The target is an IS66 family transposase from Bacillaceae.

Target sequence: MNQTFGTYLVETFETQARNQILQASVVHFDETGLRSKGKTQWLHTLSTDQVTLQYVHEKRGTEAINEIDLLPKFKGIAVHDCLASYFVYENCEHAVYNAHLLRDLKAVYEQTEQSWTQDMIEILLLAKQQRECQEDPLNPIVVAWMDDTYVDITEKLLNRLSKRQDSVLLFVENSEVPFDNNLAERDLRMAK

Starting minibinder: QRPIDFRQTAKDPEQRELFEEYLSGLSLEQLKRLLRLMMEGADTDDPEEIYQIFQKALERVRQ

In silico complex, binder last:
Amino acid sequence: MNQTFGTYLVETFETQARNQILQASVVHFDETGLRSKGKTQWLHTLSTDQVTLQYVHEKRGTEAINEIDLLPKFKGIAVHDCLASYFVYENCEHAVYNAHLLRDLKAVYEQTEQSWTQDMIEILLLAKQQRECQEDPLNPIVVAWMDDTYVDITEKLLNRLSKRQDSVLLFVENSEVPFDNNLAERDLRMAK
Amino acid sequence: QRPIDFRQTAKDPEQRELFEEYLSGLSLEQLKRLLRLMMEGADTDDPEEIYQIFQKALERVRQ
């Protein structure tokens, strides 16, 4: 088998997948930490319903995103978990995974018993229901409590909501924006 | 019509029913507006200020 021919085919498939990402109306962006020899590596995942690209990098933030070189060129809607590094790229619209928001609201309620968090959960779920009409409102919400270092979980949550209101609410205005992101979370779980 | 008391919506079934009845009358655009109004001033950690923000949001959402 000719190695030059095989190399050409692999490079062509990656180039086509990268172009599909750049042309997509909605792309999901996630990253997860991997431990290797006591150092964290990061698995960056970019996906649509048609294609998934994954890149391993020693960095999580803008250095990795710039080296992958897709988000800086992307013009559609980037769906992600509210990581500040994603918001640096203003050439696209940003949507936030609302399942993560619901999980954070629930965690604040469990720690503080403040009623407003449950009120917000109810309003968000009602808006989801009115938008979709057919979506099951009782679908399980994946709860991941990854950060035990919250000093003031209420202030951190409220600050995030205030800064990112438009990204939280974009699902109301655009039916292509999911309320949650099972596709990218599924891809990350399969890599682990 | 009895006023909604956000201090009690998680604790008092009657208050929760009043809140849910209020929400059922809102359109999707009004629900979006209500959420935006509730997120305004979300940089406070004082529950009493949060409850006052929510009360004002209910009053403003239909304006």

Every structure and binding outcome here comes from computation, not experiment.

Problem: Binder A42, in a loop, touches target L158, while F54, in helix 3, lies against target W116 and M120. What do A42→L and F54→Y do together?

Solution: Predicted binding is improved, and this becomes the parent sequence, the base for further substitutions. L42 also reaches target L161, and Y54 keeps its packing while adding a hydrogen bond to the target's W116 backbone. Either addition could explain the gain.

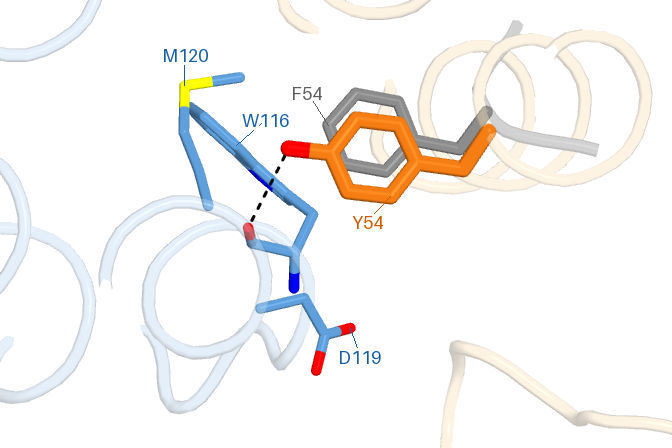
F54→Y beside target W116, D119 and M120, with the old side chain gray, the new one orange and target residues blue. The close-ups each come from a single predicted structure, whose polar contacts are dashed; some don't hold up in repeat predictions, and the text doesn't count them.

Problem: K32, in binder helix 2, touches target V172 and forms a salt bridge with E173. What follows from K32→G?

Solution: Predicted affinity increases, and G32 is kept. Glycine loses the salt bridge and only grazes target L169 and V172, so the contacts do not explain the improvement.

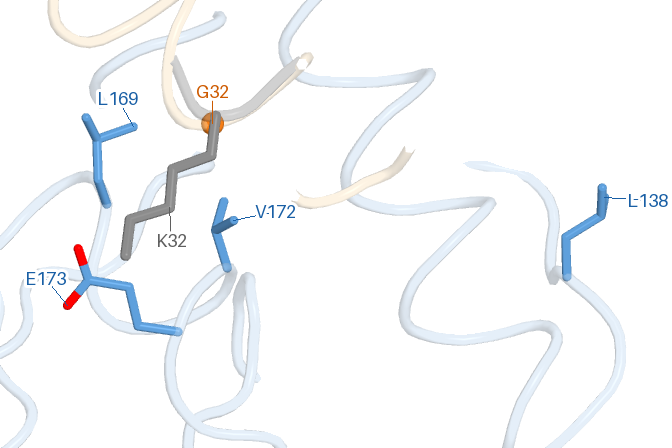
K32→G near target L169, V172 and E173.

Problem: L23, in binder helix 1, rests against target E122, I123 and L126. How does L23→E fare?

Solution: It scores far below the parent sequence and is dropped. E23 keeps only the packing with target L126 and brings a negative charge near E122. Repulsion and lost hydrophobic contact probably both contribute.

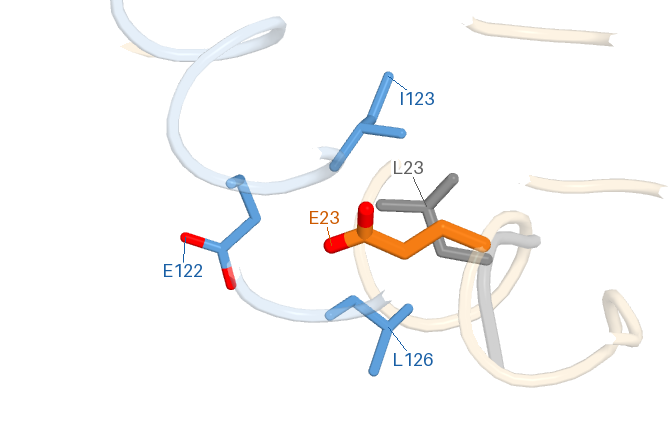
L23→E with target E122, I123 and L126.

Problem: Binder loop residue T9 hydrogen-bonds to target D119, and M38, in helix 2, touches target I123. What is the effect of T9→W with M38→Y?

Solution: The predicted effect is strongly negative, and neither is kept. The binder cannot be placed reliably, so its new contacts are unknown. Either large ring might crowd the interface.

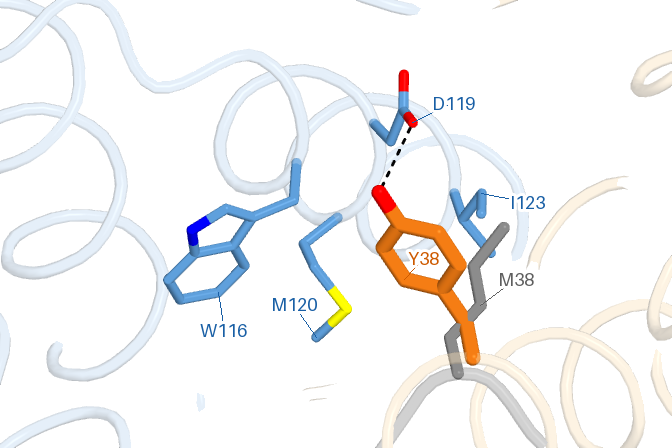
M38→Y among target W116, D119, M120 and I123.

Problem: F19, in binder helix 1, covers target D119, E122 and I123. M39, in helix 2, meets target M120, L161, Q165 and L169. What happens with F19→E and M39→R?

Solution: Predicted binding is greatly reduced, and the parent sequence stands. No dependable arrangement emerges. Glutamate beside acidic residues and arginine in a mostly hydrophobic patch are both plausible causes.

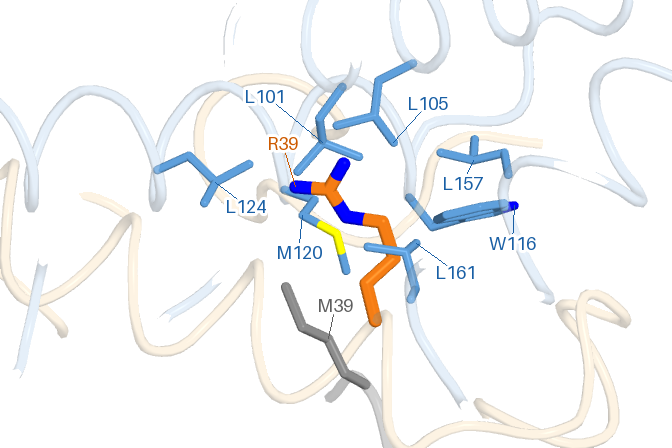
M39→R, overlaid on the parent's pose, with target residues including M120, L124 and L161.

Problem: In the binder's opening loop, R2 has no stable contact and Q8 brushes target S115. In helix 2, L34 rests on target I123 and E40 skims Q165. How do R2→P, Q8→N, L34→M and E40→S perform?

Solution: The variant is a better predicted binder, and all four carry forward. The new residues touch the target lightly at most. Elsewhere, binder K11 gains a salt bridge with target E113, while binder F6, F19 and Y51 lose some contact. The benefit may be indirect, and this step credits no single substitution.

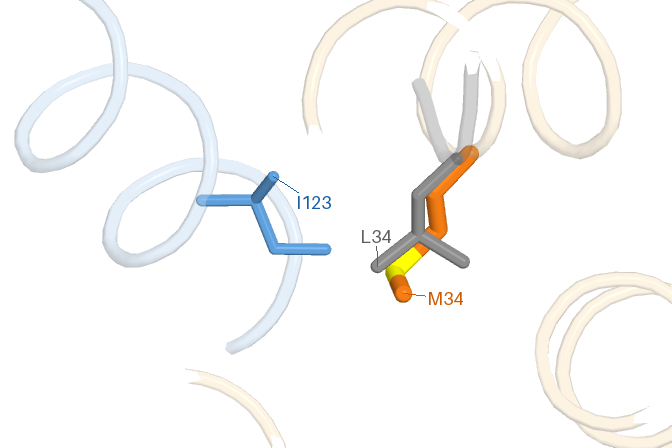
L34→M beside target I123.

Problem: Binder G32 grazes target L169 and V172, and Y51, in helix 3, leans on target W116. What comes of G32→S with Y51→L?

Solution: Predicted affinity decreases, so both are discarded. S32 makes the same faint contacts as glycine, whereas L51 has no lasting partner. Losing aromatic packing against target W116 may be the cost, though serine could contribute.

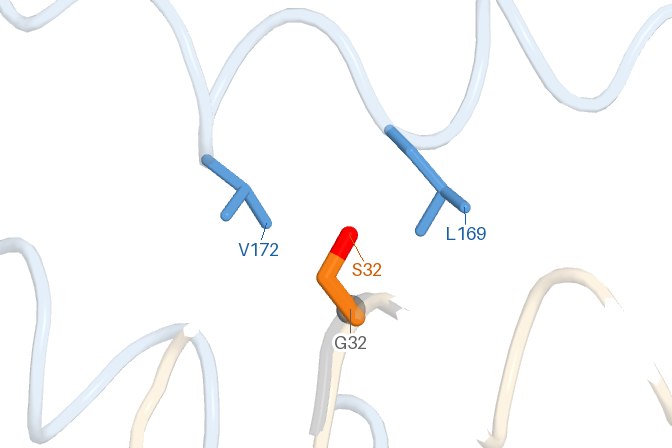
G32→S near target L169 and V172.

Problem: Binder loop residue L26 has a backbone hydrogen bond with target Q130, and L42 touches target L158 and L161. In helix 3, I50 meets target W116, while Y54 bonds to that residue's backbone and contacts target W116, D119 and M120. What about L26→F, L42→F, I50→L and Y54→H?

Solution: This is a poorer predicted binder and is set aside. F26 keeps the backbone bond, F42 adds target W116 and M120, and L50 adds target L158. H54 hydrogen-bonds to target D119 but leaves W116 and M120, and binder Y51 also loses W116. These losses may outweigh the added packing.

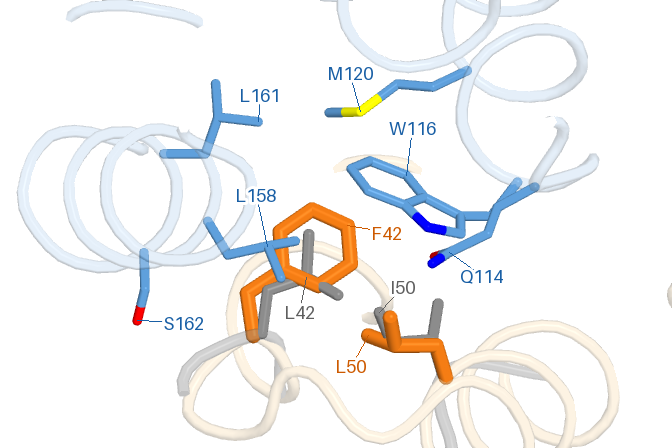
L42→F and I50→L with target W116, M120, L158 and L161.

Problem: R36, in binder helix 2, forms salt bridges with target D166 and E173 and lies along L169. How does R36→Y compare?

Solution: Predicted affinity decreases sharply, and R36 stays. Tyrosine instead contacts target I141, V143 and Q165, suggesting a shifted pose. A neutral ring probably cannot replace arginine between two acidic side chains.

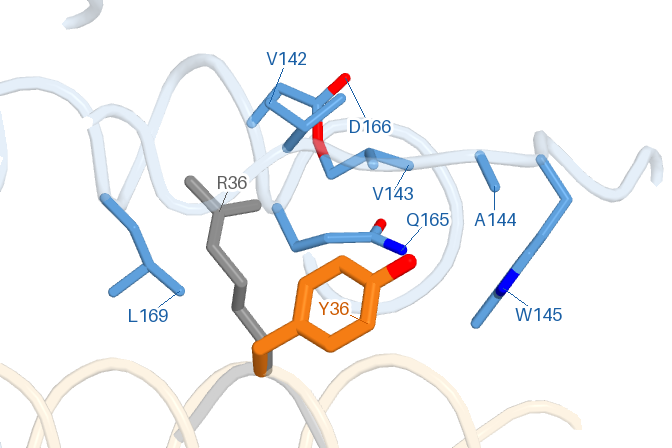
R36→Y, with the old binder overlaid on the new pose, near target V143, Q165, D166 and L169.

Problem: Binder T9 hydrogen-bonds to target D119, and binder I50 sits against target W116. What do T9→R and I50→T bring?

Solution: The pair scores far below the parent sequence and is rejected. Neither new residue holds a steady contact. Arginine may be too long for threonine's bond, and threonine too small and polar to replace isoleucine.

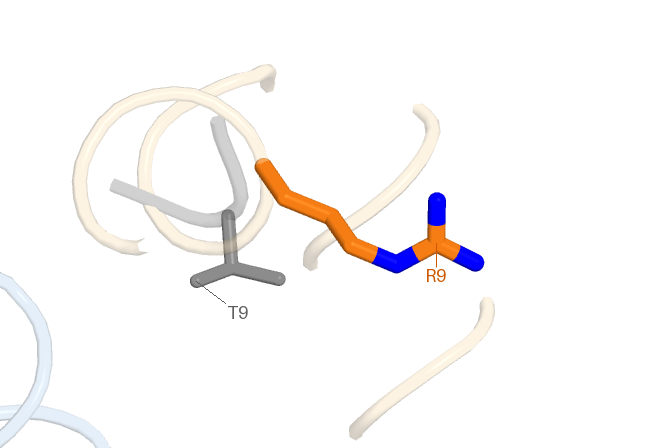
T9→R, with the old binder overlaid on the new pose and no target residue close enough to draw.

Problem: In the binder's loops, T9 bonds to target D119, K11 pairs with target E113, and D45 brushes target L158. Binder L23 touches target E122 and I123. What results from T9→I, K11→M, L23→M and D45→N?

Solution: The predicted effect is heavily negative, and none is retained. The modelled placement is too uncertain to read. Removing the threonine hydroxyl and the lysine charge could loosen the opening loop, but the four effects cannot be separated.

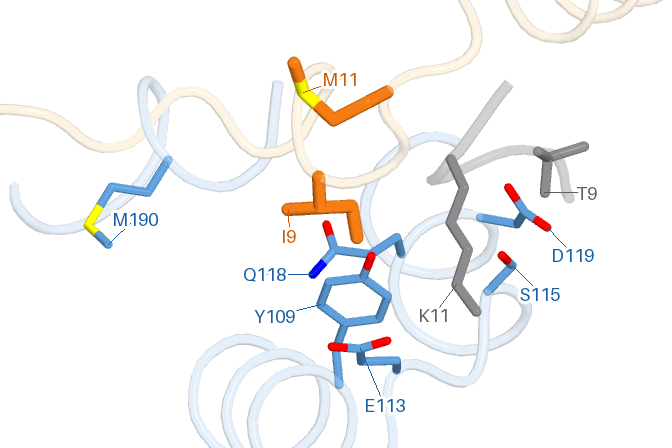
T9→I and K11→M, overlaid on the parent's pose, near target E113, S115 and D119.

Problem: E20, in binder helix 1, lies against the similarly charged target E122. What does E20→Q do?

Solution: Predicted binding is essentially unchanged, and the parent sequence keeps E20. Q20 preserves the packing and hydrogen-bonds to target E122. The chemistry looks more favorable, so perhaps the original repulsion costs little.

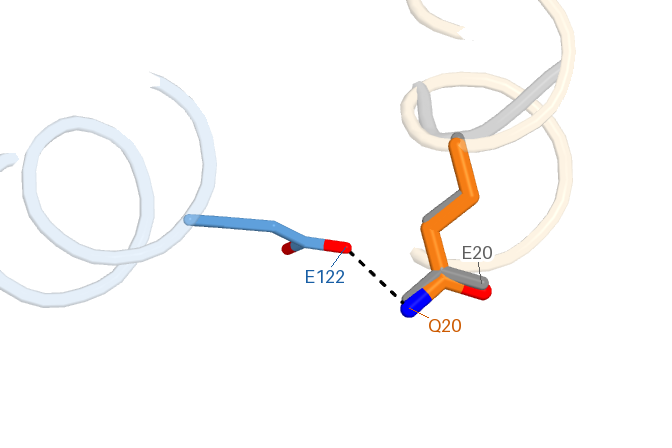
E20→Q beside target E122.

Problem: Binder loop residue F6 lightly touches target S115 and D119, and binder L26 has its backbone bond with target Q130. Where do F6→H and L26→N lead?

Solution: They give a much poorer predicted binder and are dropped. No trustworthy pose results, and the old contacts do not explain so large a fall. These hydrophobic side chains might support the binder's own fold.

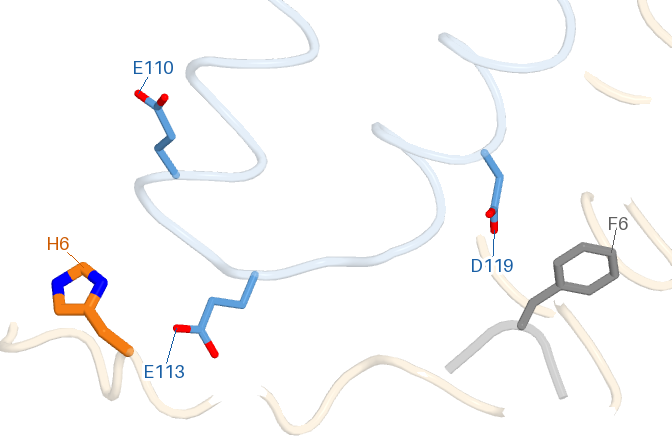
F6→H, overlaid on the parent's pose, with target E110, E113 and D119.

Problem: L28, in binder helix 2, contacts target A127, Q130, R131 and V172, with a backbone bond to Q130. P47, in helix 3, touches target Q114. How do L28→P and P47→G fare?

Solution: Predicted binding is severely reduced, and both are rejected. The binder's position is unresolved. Proline lacks leucine's reach and backbone NH, while glycine adds flexibility, so either could unsettle its helix and contacts.

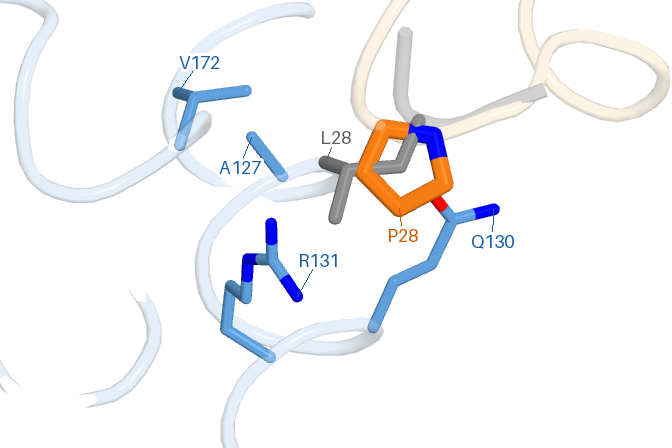
L28→P with target A127, Q130, R131 and V172.

Problem: Binder loop residues R7 and A10 both make backbone hydrogen bonds with target S115, and A10 nestles against target Y109, S115 and Q118. What follows from R7→L and A10→M?

Solution: Predicted affinity decreases steeply, leaving the parent sequence in place. L7 loses its bond and only skims target S115, while M10 retains alanine's contacts. The loop may shift to fit methionine, but the contacts hardly account for the size of the loss.

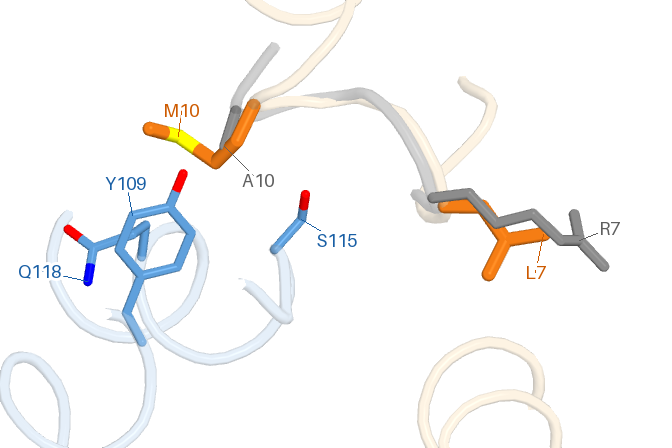
A10→M and R7→L near target Y109, S115 and Q118.

Problem: Binder F19 touches target D119 and I123, and binder R36 bridges target D166 and E173. What is the effect of F19→Y with R36→K?

Solution: The variant scores far below the parent sequence and is not adopted. Y19 bonds to the target's D119 backbone but trades I123 for E122. K36 keeps target D166 and L169 but loses E173, and binder R7 and A10 lose their bonds with target S115. Any of these losses could matter, however conservative the substitutions look.

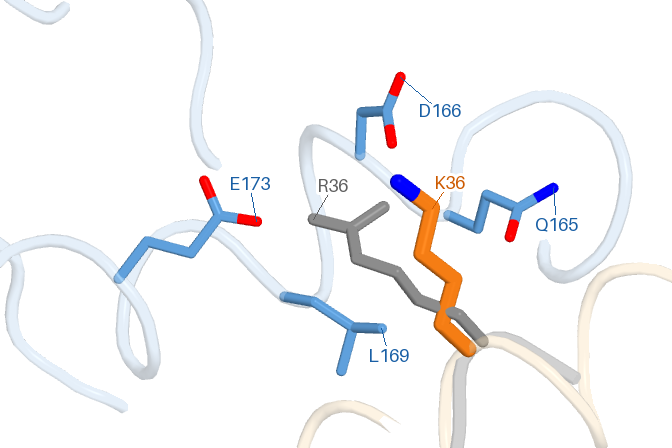
R36→K with target Q165, D166, L169 and E173.

The best design comes from the sixth step and is a far better predicted binder than the start. It carries R2→P, Q8→N, K32→G, L34→M, E40→S, A42→L and F54→Y.

Final sequence: QPPIDFRNTAKDPEQRELFEEYLSGLSLEQLGRMLRLMMSGLDTDDPEEIYQIYQKALERVRQ

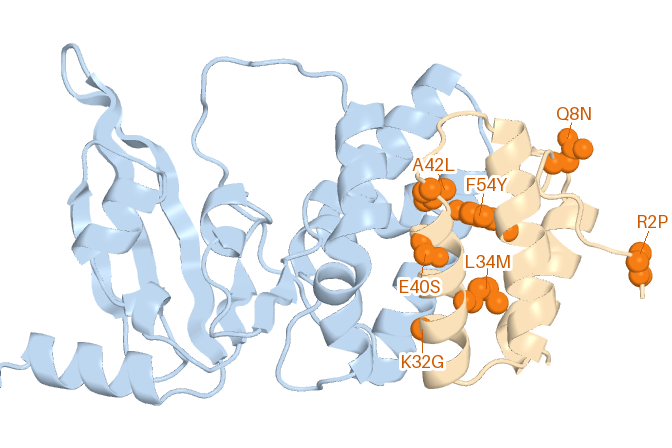
The final complex, with the target pale blue, the binder pale orange and side chains that differ from the start as orange spheres.

The predictions favor a hydrophobic binder face against the target's helices. Binder F19 and L23 cover target I123, binder L28, L31, L35 and M39 line the central contact, and binder L42 reaches target L158 and L161. Around target W116, they favor isoleucine at binder position 50 and tyrosines at 51 and 54. Polar support comes from binder T9 with target D119, K11 with target E113, and R36 with target D166 and E173.

Single substitutions give the clearest preferences: glycine over lysine at 32, leucine over glutamate at 23, and arginine over tyrosine at 36. The rest depends on combined substitutions or modelled contacts alone. The predictions argue against adding charge to the hydrophobic face, putting bulky residues at 9 and 10, placing proline at 28, and giving up packing against target W116.